The binder covers a surface of a Streptomyces DUF1579 domain-containing protein that is made of loops and short helical segments. Acidic side chains are plentiful there, interspersed with prolines and exposed aromatic rings, and the 73-residue minibinder lays two helices across them. The binding effects described here come from predicted structures, and neither structures nor effects have been measured.

Target sequence: MYDEVPALRDAKRADIAGSWLCVDHTEVTLRPDGKAVIHLLDGQEFDFDDRWRLSGTGTWELTDERMGWNDGQHVRVALTSRTASATRAPGPAEPRDELTERAPAPDAYTWTFELRRDNREELELYFFFGDPDSRSTYVLRRKQP

Starting binder: GLAERILARQRAFMQNVMQPIQFELQYRIKEAVKAGDFERAERYMRRLIALYRQMRSIKLLTRRLVRRIREAQ

This is the structural model for those sequences.
């Protein structure tokens, strides 16, 4: 069953522009001019399991094209110029599996973030990671001034 | 090399072909539930589950192929 996340339809580019943080030093800066600066951002959905993290620059857009469970607005972030890549350490409970080969970090990648508000009505950007059935969310929160 | 090209093609297929289908099915399930059409919602859910199984299978088989290629080198 999908989550009951209220669709957001009234966000403005000004609400999205700025710097966004996740754990383990991830930072995504979405500039008002449409440029994106990406630091150590993990792959979404099944790509998360390859454990690469990307840094680089690209573009972003706020779109109202419907996507998946959330039929509201989305933020699409495209890395077009990779400056670095890293490998995320395996989790403490990560099982030994038959997959001995993980895909290398790609030179370009596009994330599609969904929008939601937390309990304090603050915006969050998120995507699902790992197995889609798990419904695990990777959540970016606005960097505080 | 050949292994890296295979992995890149698999990722592109997932992202450009399978993921758009996943998103459309998810949307249709949500709309069917909102409309109270639970029979249609279940039909779309079965297709979504089948798609998830295909995505898992493609990932696994691709990694096994790459491992065999690298072991032969």
């Amino acid at each position: 069953m999908y989550d009951e996340v209220p669709a957001l339809r009234d966000a403005k580019r000004a609400d999205i522009a700025g710097s966004w943080l996740c754990v383990d030093h991830t930072e995504v800066t979405l500039r008002p001019d449409g440029k994106a600066v990406i630091h150590l951002l993990d792959g979404q959905e099944f790509d998360f399991d390859d454990r690469w993290r990307l840094s680089g620059t690209g573009t972003w857009e706020l779109t109202d094209e419907r996507m998946g469970w959330n039929d509201g607005q989305h933020v699409r972030v495209a890395l077009t110029s990779r400056t670095a890549s890293a490998t995320r350490a395996p989790g403490p409970a990560e099982p030994r599996d038959e997959l001995t080969e993980r895909a290398p970090a790609p030179d370009a990648y596009t994330w599609t973030f969904e929008l939601r508000r937390d309990n304090r009505e603050e915006l969050e950007l998120y995507f699902f990671f790992g197995d889609p059935d798990s419904r695990s969310t990777y959540v970016l929160r606005r960097k505080q001034p | 090399g050949l292994a890296e090209r295979i992995l890149a093609r698999q990722r592109a297929f997932m992202q450009n072909v399978m993921q758009p289908i996943q998103f459309e099915l998810q949307y249709r399930i949500k709309e069917a539930v909102k409309a109270g059409d639970f029979e249609r919602a279940e039909r779309y859910m079965r297709r979504l589950i089948a798609l998830y199984r295909q995505m898992r299978s493609i990932k696994l088989l691709t990694r096994r192929l790459v491992r065999r290629i690298r072991e032969a080198q």

Each variant is built on the running best, initially the starting binder, and compared with it.

L7F changes a leucine in the binder's first helix that rests against target Ala103 and Pro104. The variant is expected to be a much stronger binder and becomes the running best. Phe7 keeps those contacts and extends to target Glu101 and Arg102, while binder Arg67 gains a salt bridge to Glu101. The broad ring probably covers this loop more fully than leucine can.

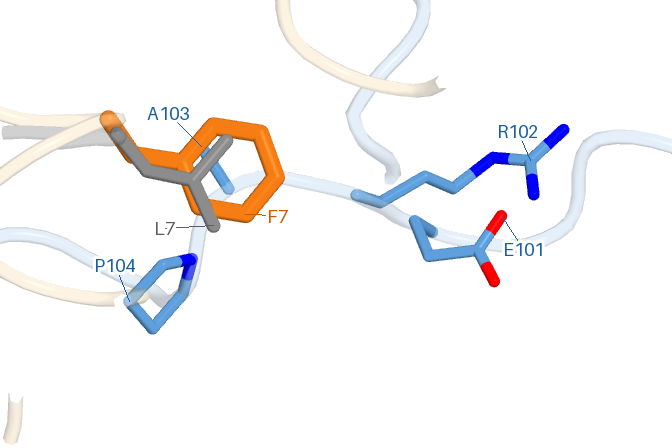
L7F beside target Glu101, Arg102, Ala103 and Pro104, with the old side chain gray, the new one orange and target residues blue. Each close-up shows one of several predicted models, with close polar atoms joined by dashes; the discussion ignores those that don't recur across predictions.

Y52H+R56H alters the second helix, where Tyr52 touches target Pro132, and Arg56 lies against target Phe46 and forms salt bridges with Asp131 and Asp133. The pair is computed to be favorable and is carried forward. His52 adds a hydrogen bond to Asp133, and His56 keeps only the Phe46 contact. The new bond and a salt bridge from binder Lys59 to target Asp47 may outweigh the lost charge pairs, but neither change can be credited separately.

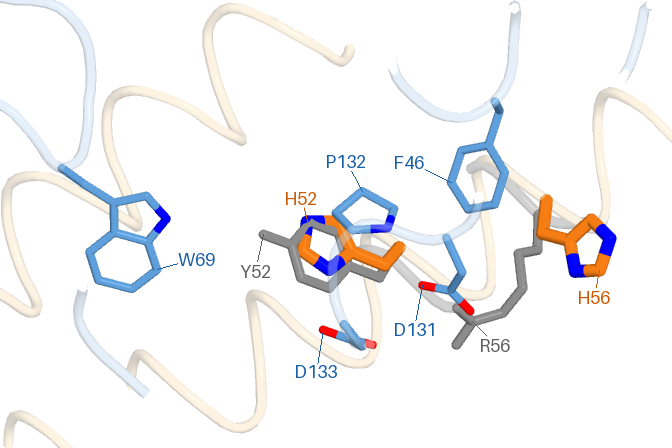
Y52H+R56H with target Phe46, Trp69, Asp131, Pro132 and Asp133.

K30Y+R63L replaces two basic residues. Lys30 bonds to the backbone of target Trp69 and pairs with Asp71, while Arg63 pairs with target Asp50, bonds to the Asp49 backbone and lies along Glu101 and Arg102. This variant scores far below the running best, and no reliable binding arrangement emerges. Losing positive charge against an acidic surface is a plausible cause, as is the bulk of tyrosine.

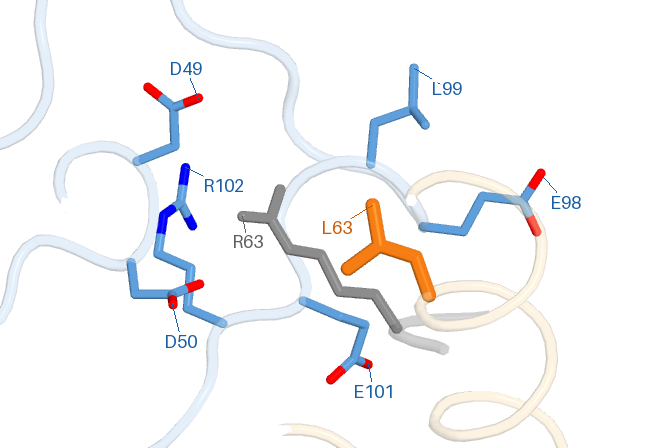
R63L near target Asp49, Asp50, Glu98, Leu99, Glu101 and Arg102.

In Q22K+F23W, the outgoing glutamine hydrogen-bonds to target Glu45 and the phenylalanine contacts target Met67 and Gly68. Predicted binding is essentially unchanged, so the running best stands. Lys22 forms a salt bridge with Glu45 and Trp23 covers the same residues as before, suggesting that both simply take over existing roles.

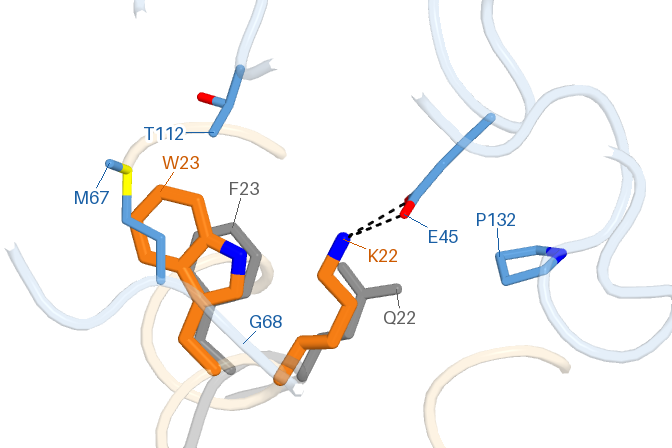
Q22K+F23W with target Glu45, Met67, Gly68, Thr112 and Pro132.

I49L+L60R involves two peripheral residues, Ile49 grazing target Asp133 and Leu60 grazing target Leu99. The combination is predicted to destabilize the complex greatly and is dropped. Leu49 remains marginal, Arg60 finds no lasting partner, and the salt bridge from binder Lys59 to target Asp47 disappears. These differences do not readily explain so large an effect.

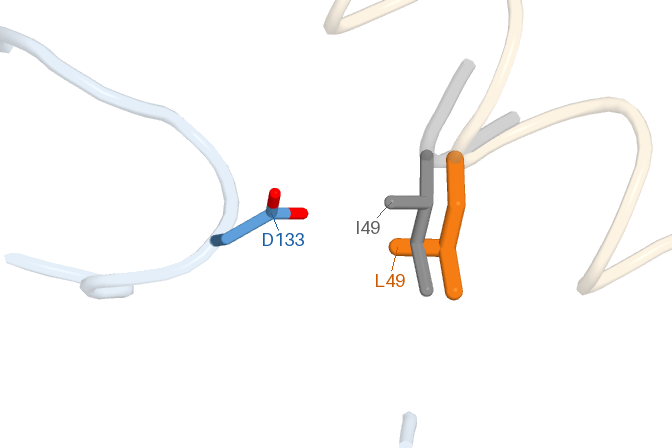
I49L beside target Asp133.

H52K exchanges the histidine that touches target Pro132 and hydrogen-bonds to Asp133. The result is expected to be a much weaker binder, and His52 stays. Lys52 lies against target Phe46 and Pro132 but does not engage Asp133, despite its complementary charge. The compact ring seems to place a hydrogen-bonding group where a flexible lysine does not.

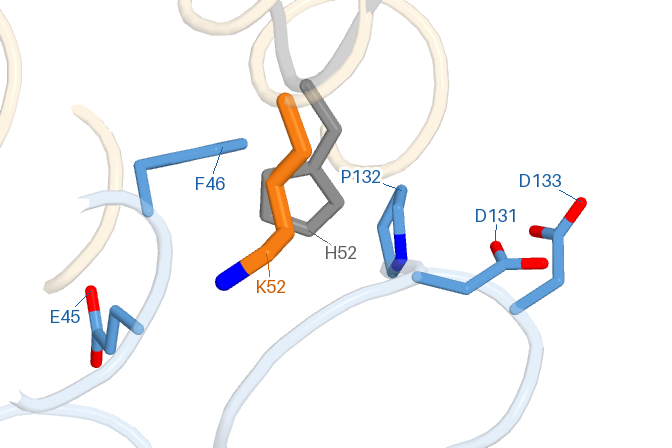
H52K among target Glu45, Phe46, Asp131, Pro132 and Asp133.

Q19K changes a first-helix glutamine that has no persistent target contact in the running best. It is predicted to stabilize the complex, and the variant becomes the new running best. Lys19 forms a salt bridge with target Glu45, so the gain probably comes from giving an idle position a charged partner.

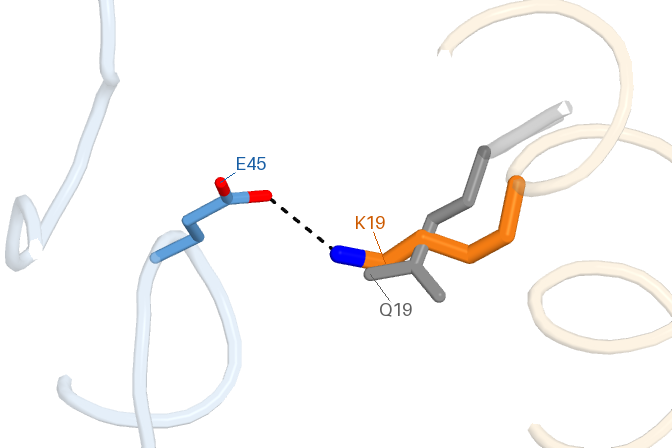
Q19K next to target Glu45.

M55Y replaces a methionine that sits against target Phe46. The change is computed to be unfavorable and is not kept. Tyr55 still contacts Phe46, so the cause is uncertain, though a flexible side chain may fit around that ring better than a rigid one.

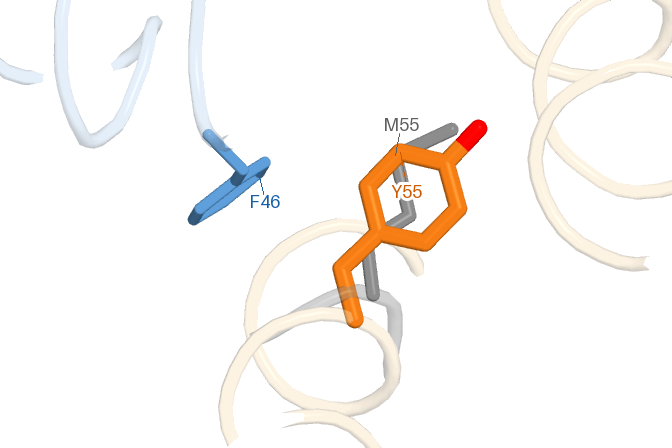
M55Y against target Phe46.

F7K puts lysine in place of the ring covering the target loop from Glu101 to Pro104. The variant scores far below the running best and cannot be placed on the target with confidence. A positive charge near Glu101 apparently does not make up for the lost aromatic surface.

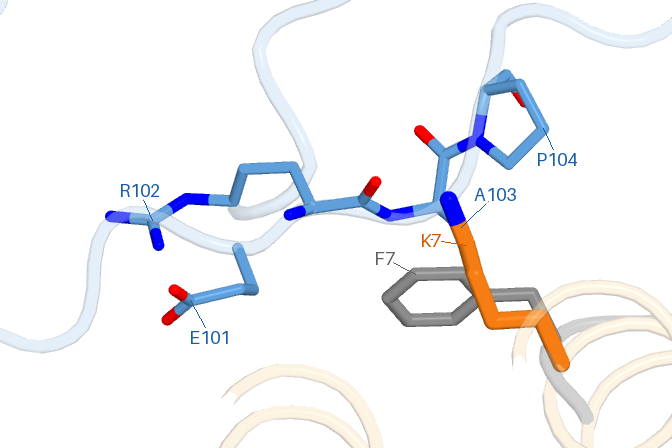
F7K, laid onto the earlier design's pose, with target Glu101, Arg102, Ala103 and Pro104.

V66L lengthens a second-helix side chain that rests on target Glu101. A much weaker binder is expected, so valine remains. Leu66 makes only glancing contact with Glu101, and binder Arg63 loses touch with target Arg102. Valine's compact shape may suit the space beside this loop better.

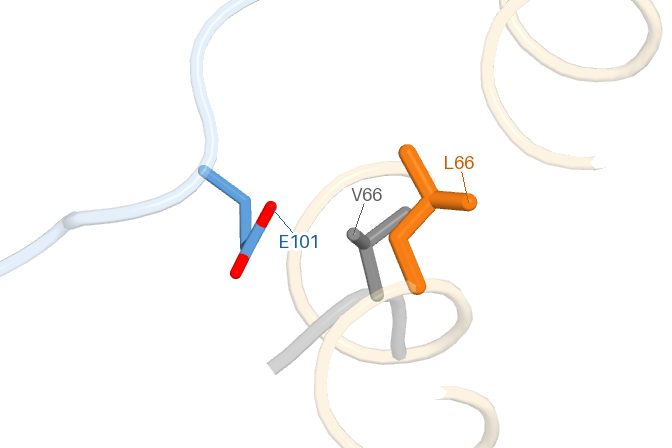
V66L beside target Glu101.

K30Q removes the charge from a lysine that now bonds to the backbone of target Gly68 and Asn70 and touches Asp71. The variant scores level with the running best, which is retained. Gln30 keeps the Gly68 bond, and the charge appears dispensable here.

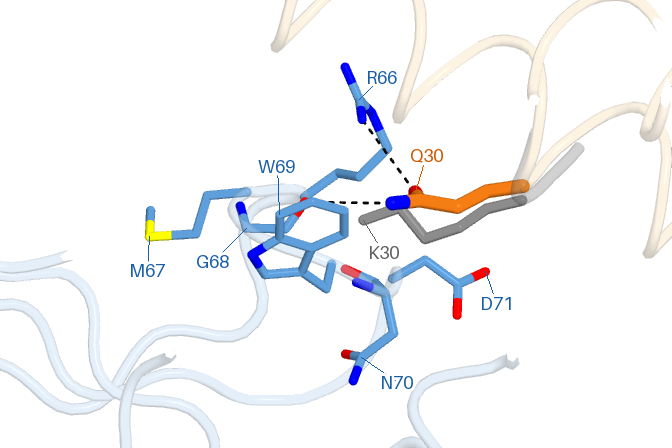
K30Q along the target loop from Arg66 to Asp71.

K19Y+M55W introduces aromatic residues in place of Lys19, paired with target Glu45, and Met55, in contact with target Phe46. Together they are computed to be highly unfavorable, leaving no dependable model of the complex. Tyrosine cannot form the salt bridge and tryptophan may crowd Phe46, but their separate effects are unknown.

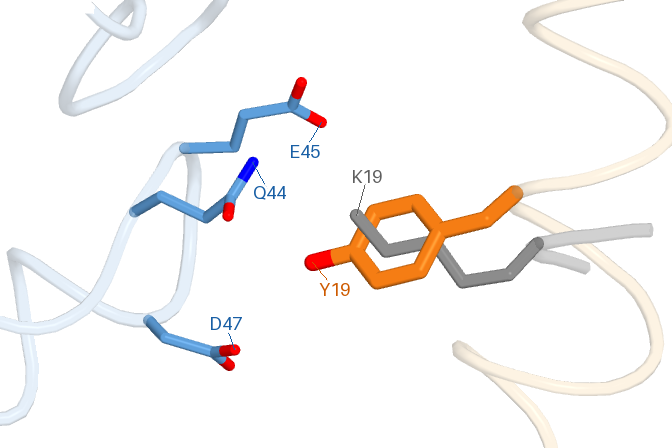
K19Y near target Gln44, Glu45 and Asp47.

K19R+R70H changes the same lysine, with its salt bridge to target Glu45, and an arginine lying against target Glu101. The pair is predicted to destabilize the complex and is set aside. Arg19 preserves the salt bridge and His70 hydrogen-bonds to Glu101. Reduced positive charge near Glu101 could be responsible, although the contacts do not single out either change.

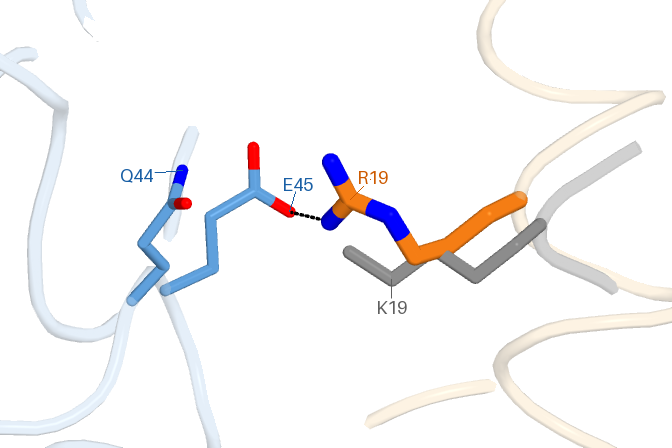
K19R with target Gln44 and Glu45.

F7V substitutes a small branched residue for the ring spanning target Glu101 to Pro104. It scores far below the running best. Val7 reaches only Ala103 and Pro104, as the original leucine did, which suggests that hydrophobicity without sufficient reach is not enough.

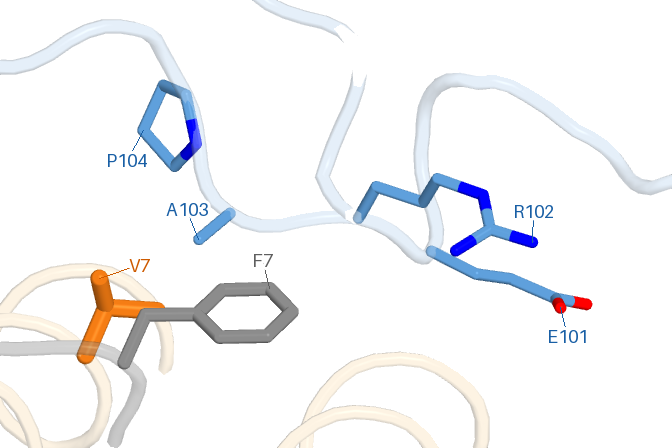
F7V facing target Glu101, Arg102, Ala103 and Pro104.

F7M+A41V replaces that same ring along with Ala41, which just brushes target Tyr2. The variant is expected to be a far weaker binder, and its position on the target is unresolved. Loss of the ring would fit the other results at position 7, but Val41 may also contribute.

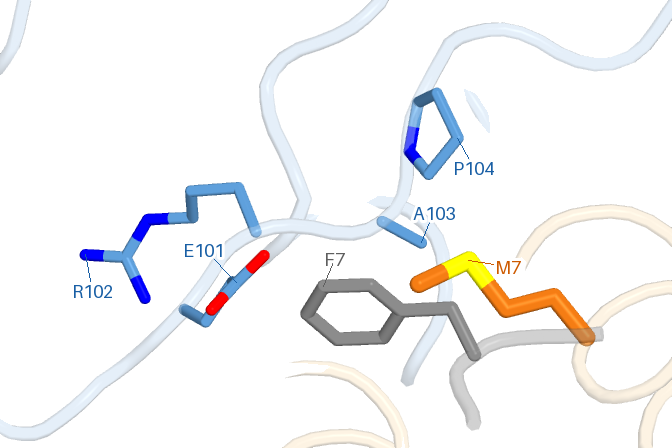
F7M with target Glu101, Arg102, Ala103 and Pro104.

R53H changes a second-helix arginine that forms salt bridges with target Asp131 and Asp133. This is computed to be unfavorable, and Arg53 is kept. His53 makes no sustained target contact, probably because it lacks both the length and the charge to engage the aspartates.

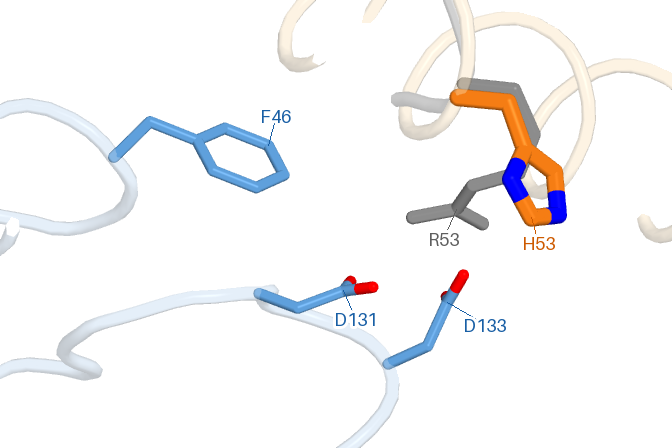
R53H near target Phe46, Asp131 and Asp133.

Q22M+V66Y replaces the glutamine bonded to target Glu45 and the valine against target Glu101. The variant is predicted to destabilize the complex severely and is discarded. The binder shifts, with Met22 touching target Trp69, Tyr66 touching Glu101 and Pro104, and Phe7 losing target Arg102. Crowding at position 66 would agree with the leucine result, though the lost Glu45 bond may matter too.

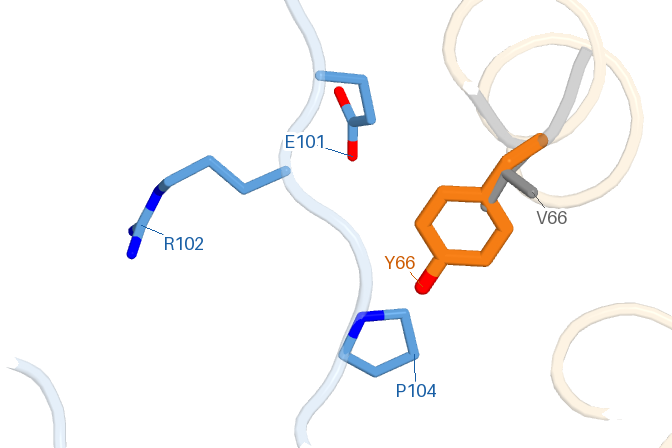
V66Y with target Glu101, Arg102 and Pro104, the old binder laid onto the new pose.

K30A truncates the lysine that bonds to the backbone of target Gly68 and Asn70 and touches Asp71. The computed effect is neutral, and the running best stands. Ala30 contacts target Trp69 instead. As with glutamine, the lysine's interactions seem to add little, so the earlier K30Y+R63L result more likely reflects tyrosine's bulk or the loss of Arg63.

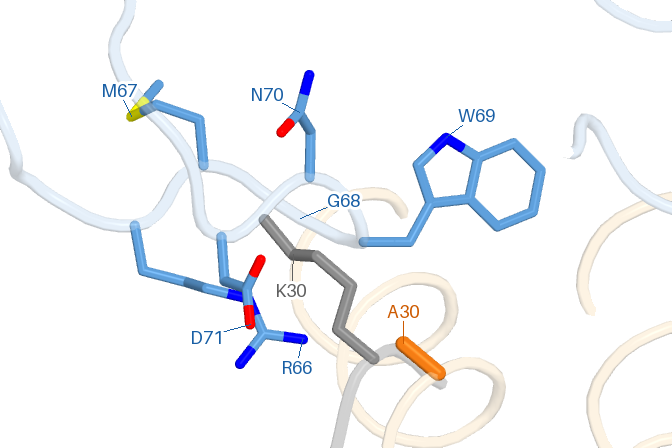
K30A along the target loop from Arg66 to Asp71.

F7Y adds a hydroxyl to the ring lying over target Glu101 to Pro104. The variant scores about the same as the running best and does not replace it. Tyr7 keeps the ring contacts and hydrogen-bonds to Glu101. The ring appears to do the work, with the new bond perhaps only offsetting the hydroxyl's lost contact with water.

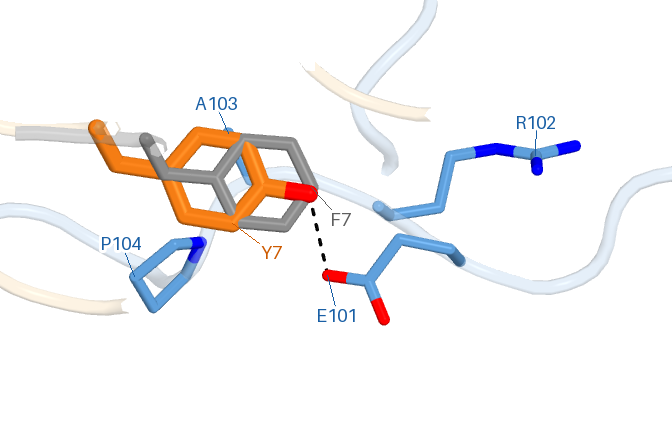
F7Y over target Glu101, Arg102, Ala103 and Pro104.

The best design overall carries L7F+Q19K+Y52H+R56H. It has a confidently predicted interface and is expected to be a much stronger binder than the starting design.

Final binder: GLAERIFARQRAFMQNVMKPIQFELQYRIKEAVKAGDFERAERYMRRLIALHRQMHSIKLLTRRLVRRIREAQ

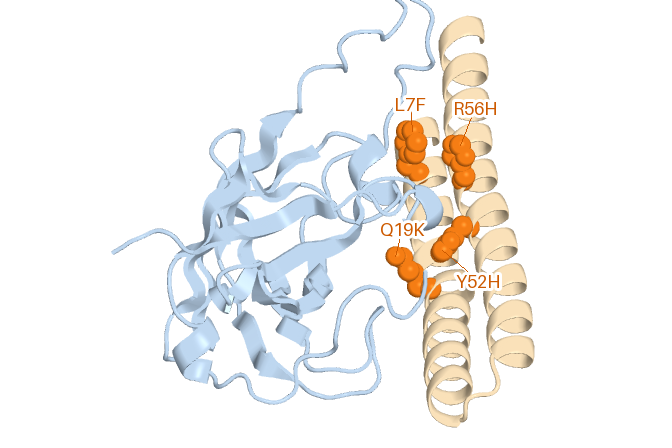
The whole final complex, with the target pale blue, the binder pale orange and the side chains that differ from the start as orange spheres.

Against this target, the predictions favor an aromatic ring, phenylalanine or tyrosine, at binder position 7 to cover target Glu101 to Pro104, with a compact valine at position 66 beside the same loop. They favor lysine at 19 for target Glu45, arginine at 53 for target Asp131 and Asp133, and histidine at 52 for target Pro132 and Asp133. Against target Phe46, they favor methionine at 55, accompanied by a histidine at 56 that was introduced only together with His52. Binder Lys59, Arg63, Arg67 and Arg70 line the acidic surface around target Asp47, Asp50 and Glu101, although their individual contributions are untested, while position 30 tolerates glutamine or alanine. The predictions argue against giving up the ring at 7, enlarging 55 or 66, and shortening 53. They also caution against adding positive charge merely because an acid is nearby, since lysine at 7 or 52 displaces a ring that appears to fit better.